# Side-chain replacements in an antibody Fv directed at MoaD

The surface covered by this antibody Fv lay on MoaD, a molybdopterin synthase subunit from Thermosipho. It comprised a short helix near the N terminus, neighbouring strands bearing both charged and nonpolar side chains, and several loop segments, including the C-terminal tail.

Target sequence: MKVNFIGGIRYLIGIKELEVNFGNLDDIFKEISKKIGKTLNFIIDKENNKTFVVLKENGKELRFSVVIHNNGENILKKEQLEDGDLSIIMPVGGG

Starting design: VH: QVQLVQSGAEVKKPGASVKVSCKAFGYTFTNYDIHWVRQAPGQGLEWVGNIDTDMGETNYAQKFQGRVTMTRDTSISTAYMELSRLRSDDTAVYYCARHGNARGRFDIWGQGTMVTVSS VL: DIQMTQSPSSVSASVGDRVTIACRASMSVQLILNWYQQRPGKAPQLLIYAAIILQSGVPSRFSGSGSGTDFTLTINSLQPEDFATYYCQQSYSDPSTFGGGTKLEIK

Folding the sequences together gives this model.
């Protein structure tokens, strides 16, 4: 599974993309965390239709609003992930 | 040690072009984008554009679109900025800065290149 | 483009003072905001990234706060070497843009 970082998040993560084993979101984020050398978690707020990622940096937690797509479809609208691409996107306002 | 070393000062006439070089030392050049930022005398910092040193893709600030070209030579770890059709208000110190895929910030800056445009 | 507005444009202060510099973005940049120090005749140097994280080697008297559109750089117990110009900068959206700068002068 190819994971893509789109927008300003790529500058915080430090890579544009990486490959991980296909699995559930928890396992994917554990593998991302190992590969970048920092803890990256996610938060799904289905009630408010919002997704966040949480990066631990120098003992601080940094929370970012993101949209996560799997094969071009927002994961909040999917019942399960499919192998292929996972994109973690920092959306630009106004658009 | 990690550093960026820029070419020397340039004096140009209006209508000419200038090409500034930025050579990287002590790190893997293609792991970090190079950004160009200028500063007119007594003024603030102004972003000119950037180049993805691995892929060669560029982005330019709108005010420089059509006058600026950014390139790189990965074999000598060097980035270039060329500004054409110079005018007196292009007089500035031009900096290159490393903007990494890691940390998302300008953590290393070149020493700056003074470009003076005078008739 | 995201406009970055700094205030004040200049401030006079004494050694030992606490100084606060503000930066406002025209739209949310979340936490993708950096602070730079530029001493006269020198290239800028990174102080703070991700709004609140000190760059390695930066003294702990510097701190950053804020998120979204409103950000603050604070210098506690001002030292002689802190008299410089300070810039905020967003890297949330291309093109990356800078604030107009805040010149900190000795009183």
């Amino acid at each position: 599974m190819k994971v893509n970082f789109i927008g300003g998040i790529r500058y915080l993560i430090g890579i544009k993309e990486l490959e991980v084993n296909f699995g559930n979101l928890d396992d994917i984020f554990k593998e991302i965390s190992k590969k970048i050398g920092k803890t990256l978690n996610f938060i799904i707020d289905k009630e408010n239709n919002k997704t966040f990622v949480v990066l631990k940096e120098n003992g601080k937690e940094l929370r970012f609003s993101v949209v996560i797509h799997n094969n071009g479809e927002n994961i909040l609208k999917k019942e399960q992930l499919e192998d292929g691409d996972l994109s973690i996107i920092m959306p630009v306002g106004g658009g | 040690q990690v550093q960026l070393v820029q070419s020397g000062a340039e004096v140009k006439k209006p209508g000419a072009s200038v090409k500034v070089s930025c050579k990287a030392f002590g790190y893997t050049f293609t792991n970090y984008d190079i950004h160009w930022v200028r500063q007119a005398p007594g003024q603030g910092l102004e972003w000119v554009g950037n180049i993805d040193t691995d892929m060669g893709e560029t982005n330019y600030a709108q005010k420089f679109q059509g006058r600026v070209t950014m390139t790189r030579d990965t074999s000598i770890s060097t980035a270039y900025m060329e500004l054409s059709r110079l005018r007196s208000d292009d007089t500035a110190v031009y900096y290159c800065a490393r903007h990494g895929n890691a940390r998302g910030r300008f953590d290393i800056w070149g020493q700056g290149t003074m470009v003076t445009v005078s008739s | 483009d995201i406009q970055m507005t700094q205030s004040p444009s200049s401030v006079s202060a004494s050694v030992g003072d606490r100084v606060t510099i503000a930066c406002r973005a025209s739209m949310s940049v979340q936490l993708i905001l950096n602070w730079y120090q530029q001493r006269p005749g020198k290239a800028p140097q990174l102080l703070i990234y991700a709004a609140i994280i000190l760059q390695s080697g930066v003294p702990s008297r510097f701190s950053g706060s804020g998120s979204g559109t409103d950000f603050t750089l604070t210098i506690n117990s001002l030292q002689p070497e802190d008299f410089a110009t300070y810039y905020c900068q967003q890297s949330y959206s291309d093109p990356s843009t800078f604030g107009g700068g805040t010149k900190l002068e000795i009183k």

All structures and binding outcomes described here were computed, and none was measured. Numbering is sequential along each chain, without an antibody numbering scheme. Binder residues are labelled heavy or light, and unlabelled residues belong to the target. Each round modified the working design, meaning the best variant up to that point.

## Round 1: light Y92N

The predicted effect of light Y92N on binding was detrimental. Light Tyr92, in CDR-L3, had rested against Met90 and Pro91 in the target's tail and hydrogen-bonded to the Pro91 backbone. The variant could not be placed reliably, but asparagine was probably too small and polar to stand in for the ring.

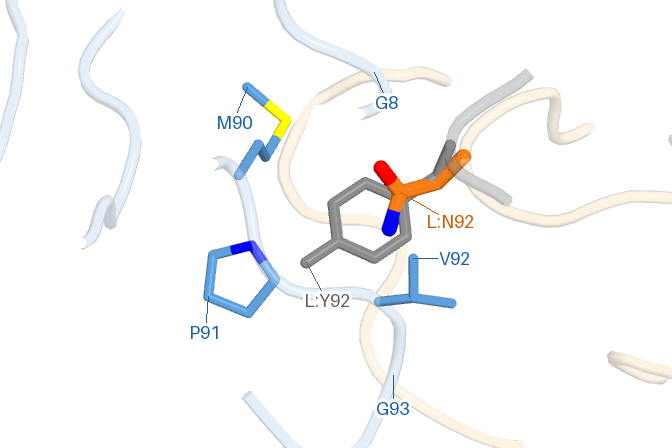
Light Y92N near Gly8 and Met90 to Gly93, with the old side chain in gray, the new one in orange and target residues in blue. Each close-up shows one of several predicted models, with close polar atoms joined by dashes; a bond that most other predictions lack is treated as absent in the text.

## Round 2: light Y49H

With light Y49H, the Fv was predicted to bind more loosely than the working design. Light Tyr49, a framework residue, had lain against Glu57 and formed a hydrogen bond with it. No dependable structure emerged for the variant, although the shorter histidine may have been unable to reach the carboxylate.

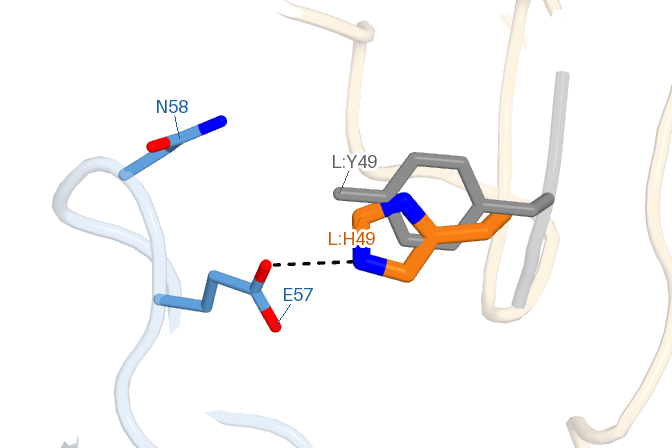
Light Y49H beside target Glu57 and Asn58.

## Round 3: light L31I

Computed binding strength for light L31I seemed lower than for the working design. Light Leu31, in CDR-L1, had contacted Leu62 and Phe64 on the target's strands. The new geometry was uncertain, but since both side chains are nonpolar and equal in size, the loss suggested that the position of the branch mattered.

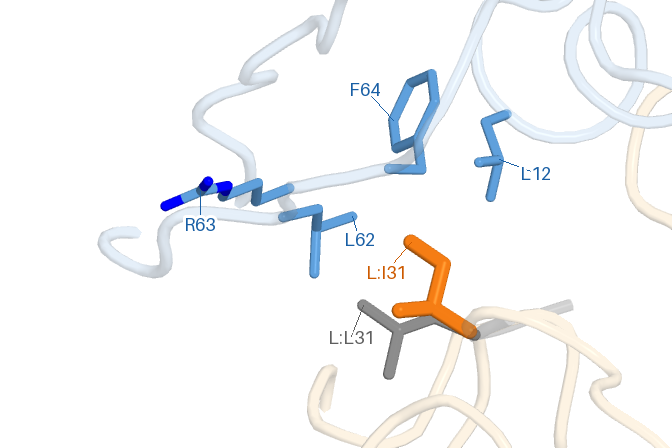
Light L31I with target Leu12, Leu62, Arg63 and Phe64.

## Round 4: heavy G104A, light I32L and light Y92H

Benchmarked against the working design, the variant combining heavy G104A, light I32L and light Y92H ranked lower for predicted binding. Heavy Gly104 had shared a backbone hydrogen bond with Tyr11, light Ile32 had sat among Leu12, Phe64 and Met90, and light Tyr92 had held the tail. Without a reliable model of the complex, the loss could not be apportioned, and the starting design was retained.

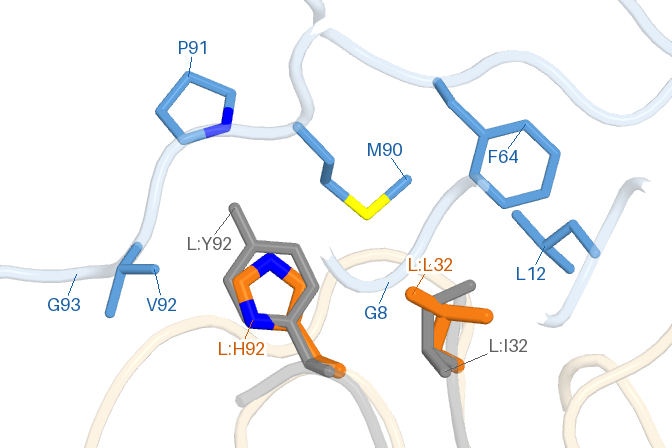
Light I32L and Y92H among target Gly8, Leu12, Phe64, Met90 and Pro91.

## Round 5: light S91M

Light S91M was classed as strongly affinity-enhancing in the prediction. Serine and methionine alike only grazed Gly8 and Tyr11, so direct contact did not explain the gain. Nearby, however, light Ile32 came against Gly8, and light Asp94 acquired a salt bridge with Arg10 and a hydrogen bond to Tyr11. The larger side chain may have settled CDR-L3 against the helix. This variant became the working design.

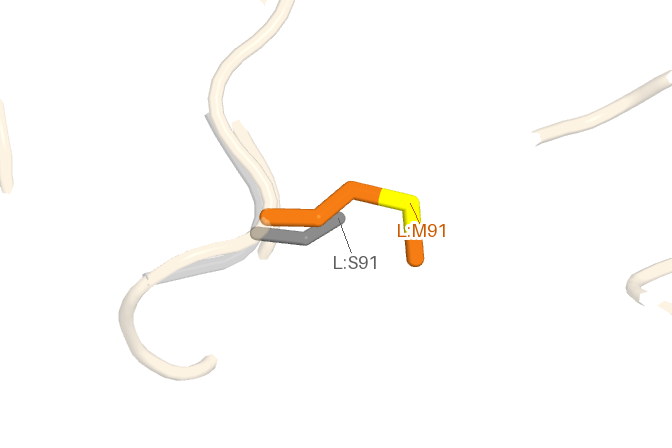
Light S91M, with no target residue near enough to be drawn.

## Round 6: heavy A102Y and light D94Y

The computed effect of heavy A102Y with light D94Y was severely detrimental. The backbone of heavy Ala102 had hydrogen-bonded to Lys38, while light Asp94 had engaged Arg10 and Tyr11. The variant's position on the target was unresolved. Either new ring might have crowded the interface, but their effects were not separable.

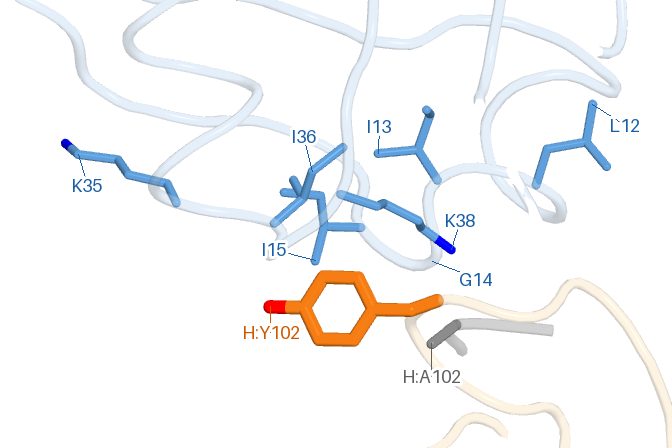
Heavy A102Y near target Leu12, Ile13, Gly14 and Lys38.

## Round 7: light D94W

Carrying light D94W alone, the Fv was expected to bind far more loosely than the working design. Tryptophan removed the carboxylate that had paired with Arg10 and bonded to Tyr11, and introduced a large, rigid ring. With no trustworthy structure, this round could not distinguish lost charge from added bulk.

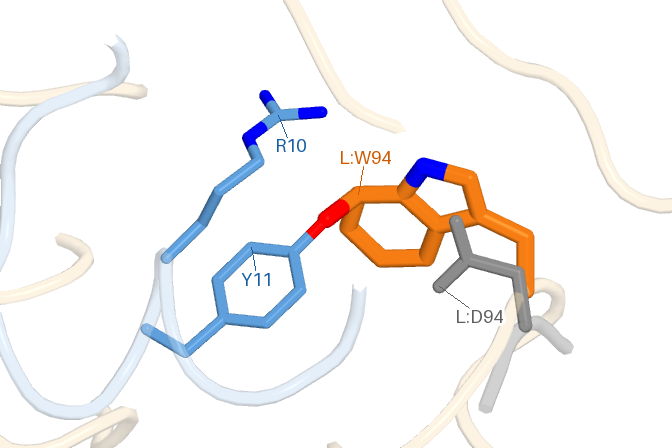
Light D94W beside target Arg10 and Tyr11.

## Round 8: light I52F

Modelled binding for light I52F appeared weaker than for the working design. Light Ile52, in CDR-L2, had touched Leu62 and hydrogen-bonded through its backbone to Lys60. Phenylalanine lay against both residues but lacked that bond, suggesting that the ring was accommodated at a cost to the local geometry.

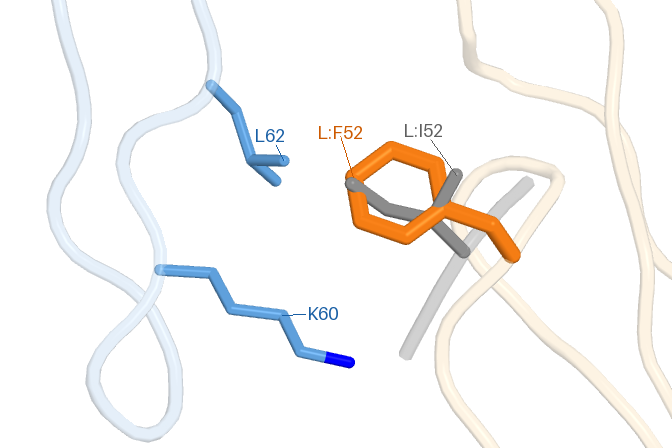
Light I52F against target Lys60 and Leu62.

## Round 9: heavy G100L and light Y92V

The pairing of heavy G100L and light Y92V ranked below the working design for predicted binding. Heavy Gly100 had made no persistent contact, and leucine only brushed Tyr11. Light Val92 kept a backbone hydrogen bond with Gly8 and contact with Met90, but neither lay against Pro91 nor bonded to it.

Elsewhere, light Met27 reached Val92 of the target and light Gln30 reached Met90, while light Ile32 left Gly8. The weaker hold on Pro91 was a plausible cause, consistent with round 1, although the heavy-chain replacement could also have contributed.

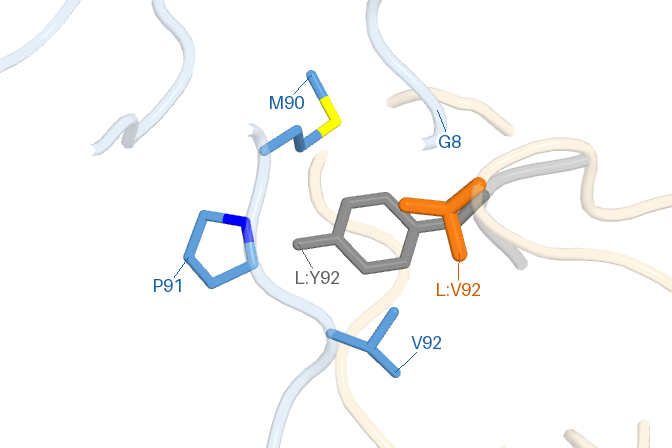
Light Y92V with target Gly8, Met90, Pro91 and Val92.

## Round 10: heavy R103L

The prediction marked heavy R103L as affinity-enhancing. In the starting design, this CDR-H3 arginine had paired with Glu57 while lying near the like-charged Lys38, but in the working design it offered only a backbone hydrogen bond with Tyr11. Leucine bonded to the Leu12 backbone instead and nestled among Leu12, Leu55, Glu57 and Leu62, a largely nonpolar patch that probably suited it better.

Heavy His99 also gained a hydrogen bond to the Tyr11 backbone, whereas light Ile32 lost contact with Gly8 and light Tyr49 lost a bond to Asn58. The replacement was carried forward.

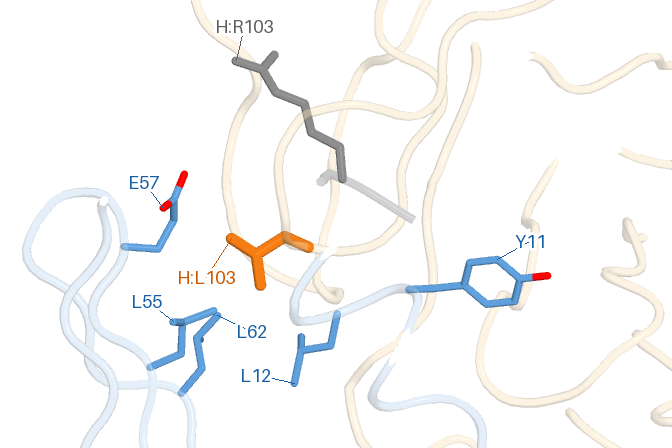
Heavy R103L among target Tyr11, Leu12, Leu55, Glu57 and Leu62.

## Round 11: heavy M55D and heavy A102T

Together, heavy M55D and A102T had a favorable effect on computed binding. Heavy Met55, in CDR-H2, had lacked a stable partner, whereas aspartate formed a salt bridge with Lys16. Heavy Thr102 leaned on Lys38 as alanine had. In addition, heavy Asp52 regained its initial salt bridge with Lys16, and heavy Asn50 hydrogen-bonded to Tyr11. Charge pairing around Lys16 offered a reasonable explanation, though neither replacement was tested alone. Both entered the working design.

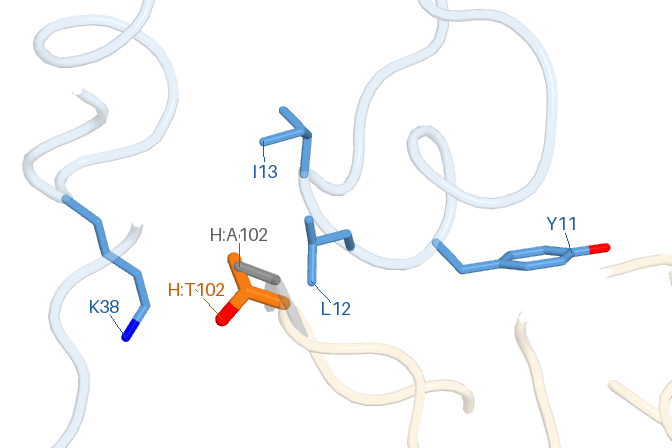
Heavy A102T near target Tyr11, Leu12, Ile13 and Lys38.

## Round 12: light S93R

With light S93R, the Fv was predicted to bind about as before. Both side chains made only glancing contact with target Val92, so the arginine presumably had room but little to engage. Light Tyr92 ceased to rest on Pro91 without evident penalty, indicating that this contact alone was not decisive. The working design was unchanged.

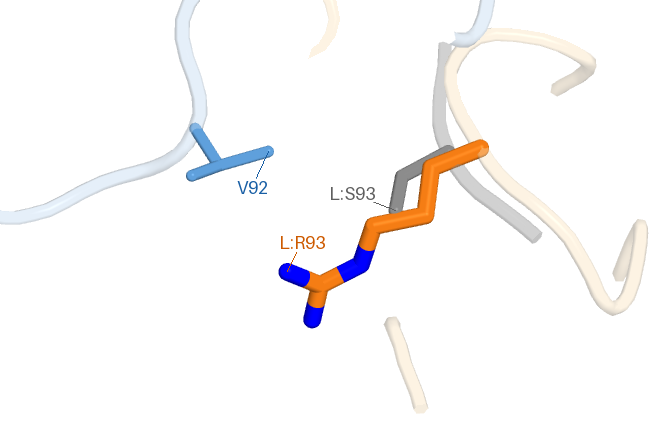
Light S93R beside target Val92.

## Round 13: light Q30E

Predicted binding strength for light Q30E was far lower than for the working design. Like glutamine, glutamate lay against Phe64 and Ser65 and hydrogen-bonded to the Ser65 backbone. It even added a bond to Ser65, and heavy Leu103 gained a backbone bond with Tyr11. The contacts therefore did not explain the loss, although partly burying an unpaired charge could have been costly.

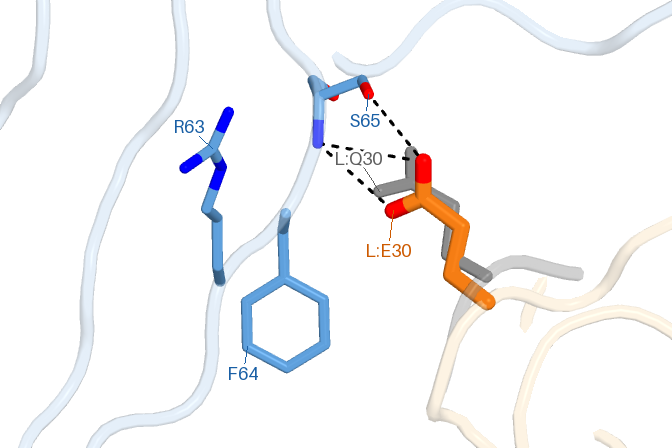
Light Q30E with target Arg63, Phe64 and Ser65.

## Round 14: light D94K

Set against the working design, light D94K ranked lower for modelled binding. Lysine stayed against Tyr11 but lost the hydrogen bond to it and the salt bridge with Arg10, and heavy Asn50 also lost its bond to Tyr11. Placing a positive charge near Arg10 probably introduced repulsion.

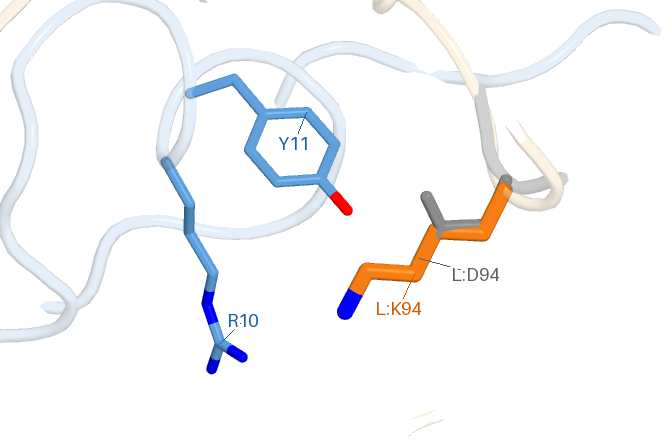
Light D94K near target Arg10 and Tyr11.

## Round 15: light D94M

Light D94M was classed as roughly affinity-neutral in the prediction. Methionine kept contact with Tyr11 while giving up the same polar interactions as lysine. Heavy His35 also left Tyr11, and heavy Thr102 reached Ile13. The salt bridge thus appeared dispensable, which pointed to positive charge as the problem with lysine and to bulk with tryptophan. The working design kept light Asp94.

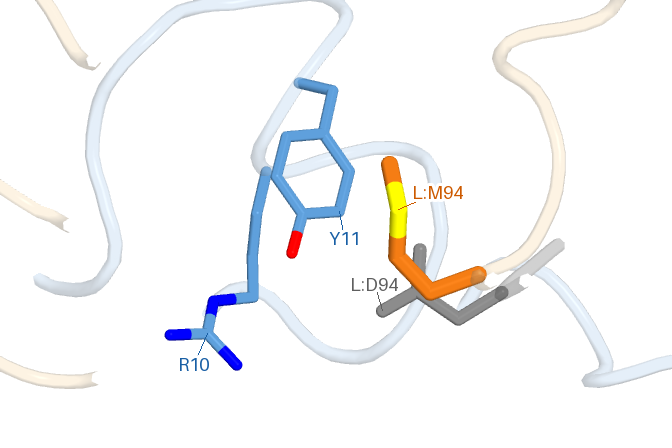
Light D94M with target Arg10 and Tyr11.

## Round 16: heavy E57L, heavy H99L and heavy L103Y

The combined effect of heavy E57L, H99L and L103Y on predicted binding was favorable. Heavy Leu57 gave up the glutamate's salt bridge with Lys16 and found no lasting contact. Heavy Leu99 remained against Tyr11 without histidine's hydrogen bond. Heavy Tyr103 preserved the leucine's contacts, adding a backbone bond with Tyr11 and a hydrogen bond to target Glu57.

Heavy Asn101 also gained a backbone bond with Gly14 and heavy Thr102 met Ile13, while heavy Asn50 lost its bond to Tyr11. Tyrosine plausibly suited a nonpolar patch with an acidic rim, but its contribution was not isolated. All three replacements were kept.

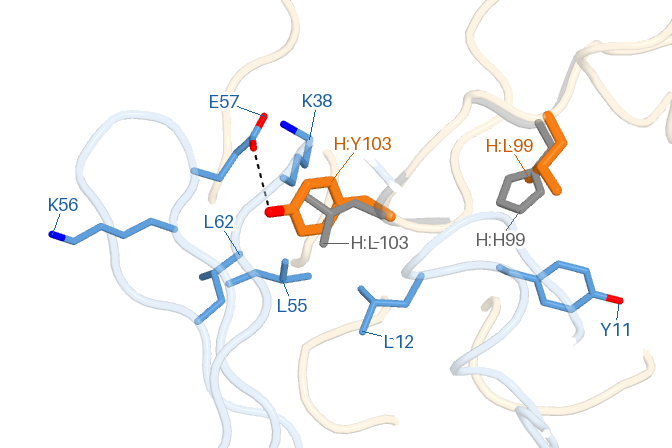
Heavy L103Y and H99L among target Tyr11, Leu12, Leu55, Glu57 and Leu62.

## The resulting design

The round 16 variant was the best overall and ranked far above the start for predicted binding. It differed from the start by light S91M and heavy M55D, E57L, H99L, A102T and R103Y.

Final design: VH: QVQLVQSGAEVKKPGASVKVSCKAFGYTFTNYDIHWVRQAPGQGLEWVGNIDTDDGLTNYAQKFQGRVTMTRDTSISTAYMELSRLRSDDTAVYYCARLGNTYGRFDIWGQGTMVTVSS VL: DIQMTQSPSSVSASVGDRVTIACRASMSVQLILNWYQQRPGKAPQLLIYAAIILQSGVPSRFSGSGSGTDFTLTINSLQPEDFATYYCQQMYSDPSTFGGGTKLEIK

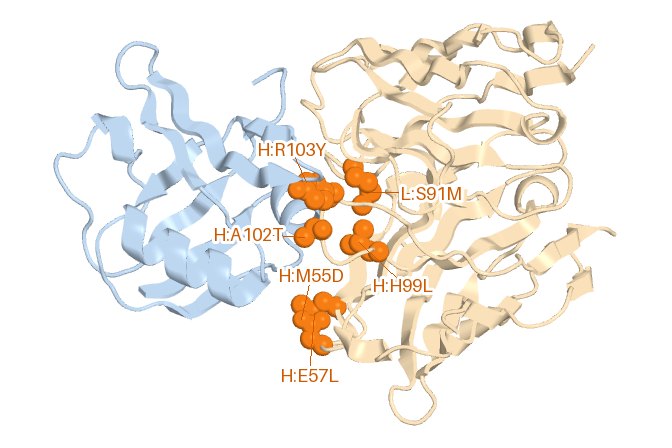
The whole final complex, with the target in pale blue, the binder in pale orange and side chains differing from the start as orange spheres.

## What MoaD wanted from a binder

In the heavy chain, the predictions favored a large, uncharged residue at position 103, leucine or tyrosine, against Leu12, Leu55 and Leu62, with the CDR-H3 backbone bonded to Tyr11, Leu12 and Gly14. The better designs also presented heavy Asp52 and Asp55 to Lys16 and kept a compact residue at heavy 102.

In the light chain, they favored methionine at 91, apparently for an indirect role, and tyrosines at 49 and 92 to engage target Glu57 and the tail. Aliphatic residues at light 31, 32, 52 and 53 covered the strands around Leu62 and Phe64, with neutral light Gln30 beside Ser65. Light 93 tolerated arginine, and light 94 accepted aspartate or methionine.

The predictions argued most strongly against glutamate at light 30 and a bulky aromatic at light 94. They also disfavored lysine at light 94, phenylalanine at light 52, isoleucine at light 31, and smaller substitutes for light Tyr49 or Tyr92.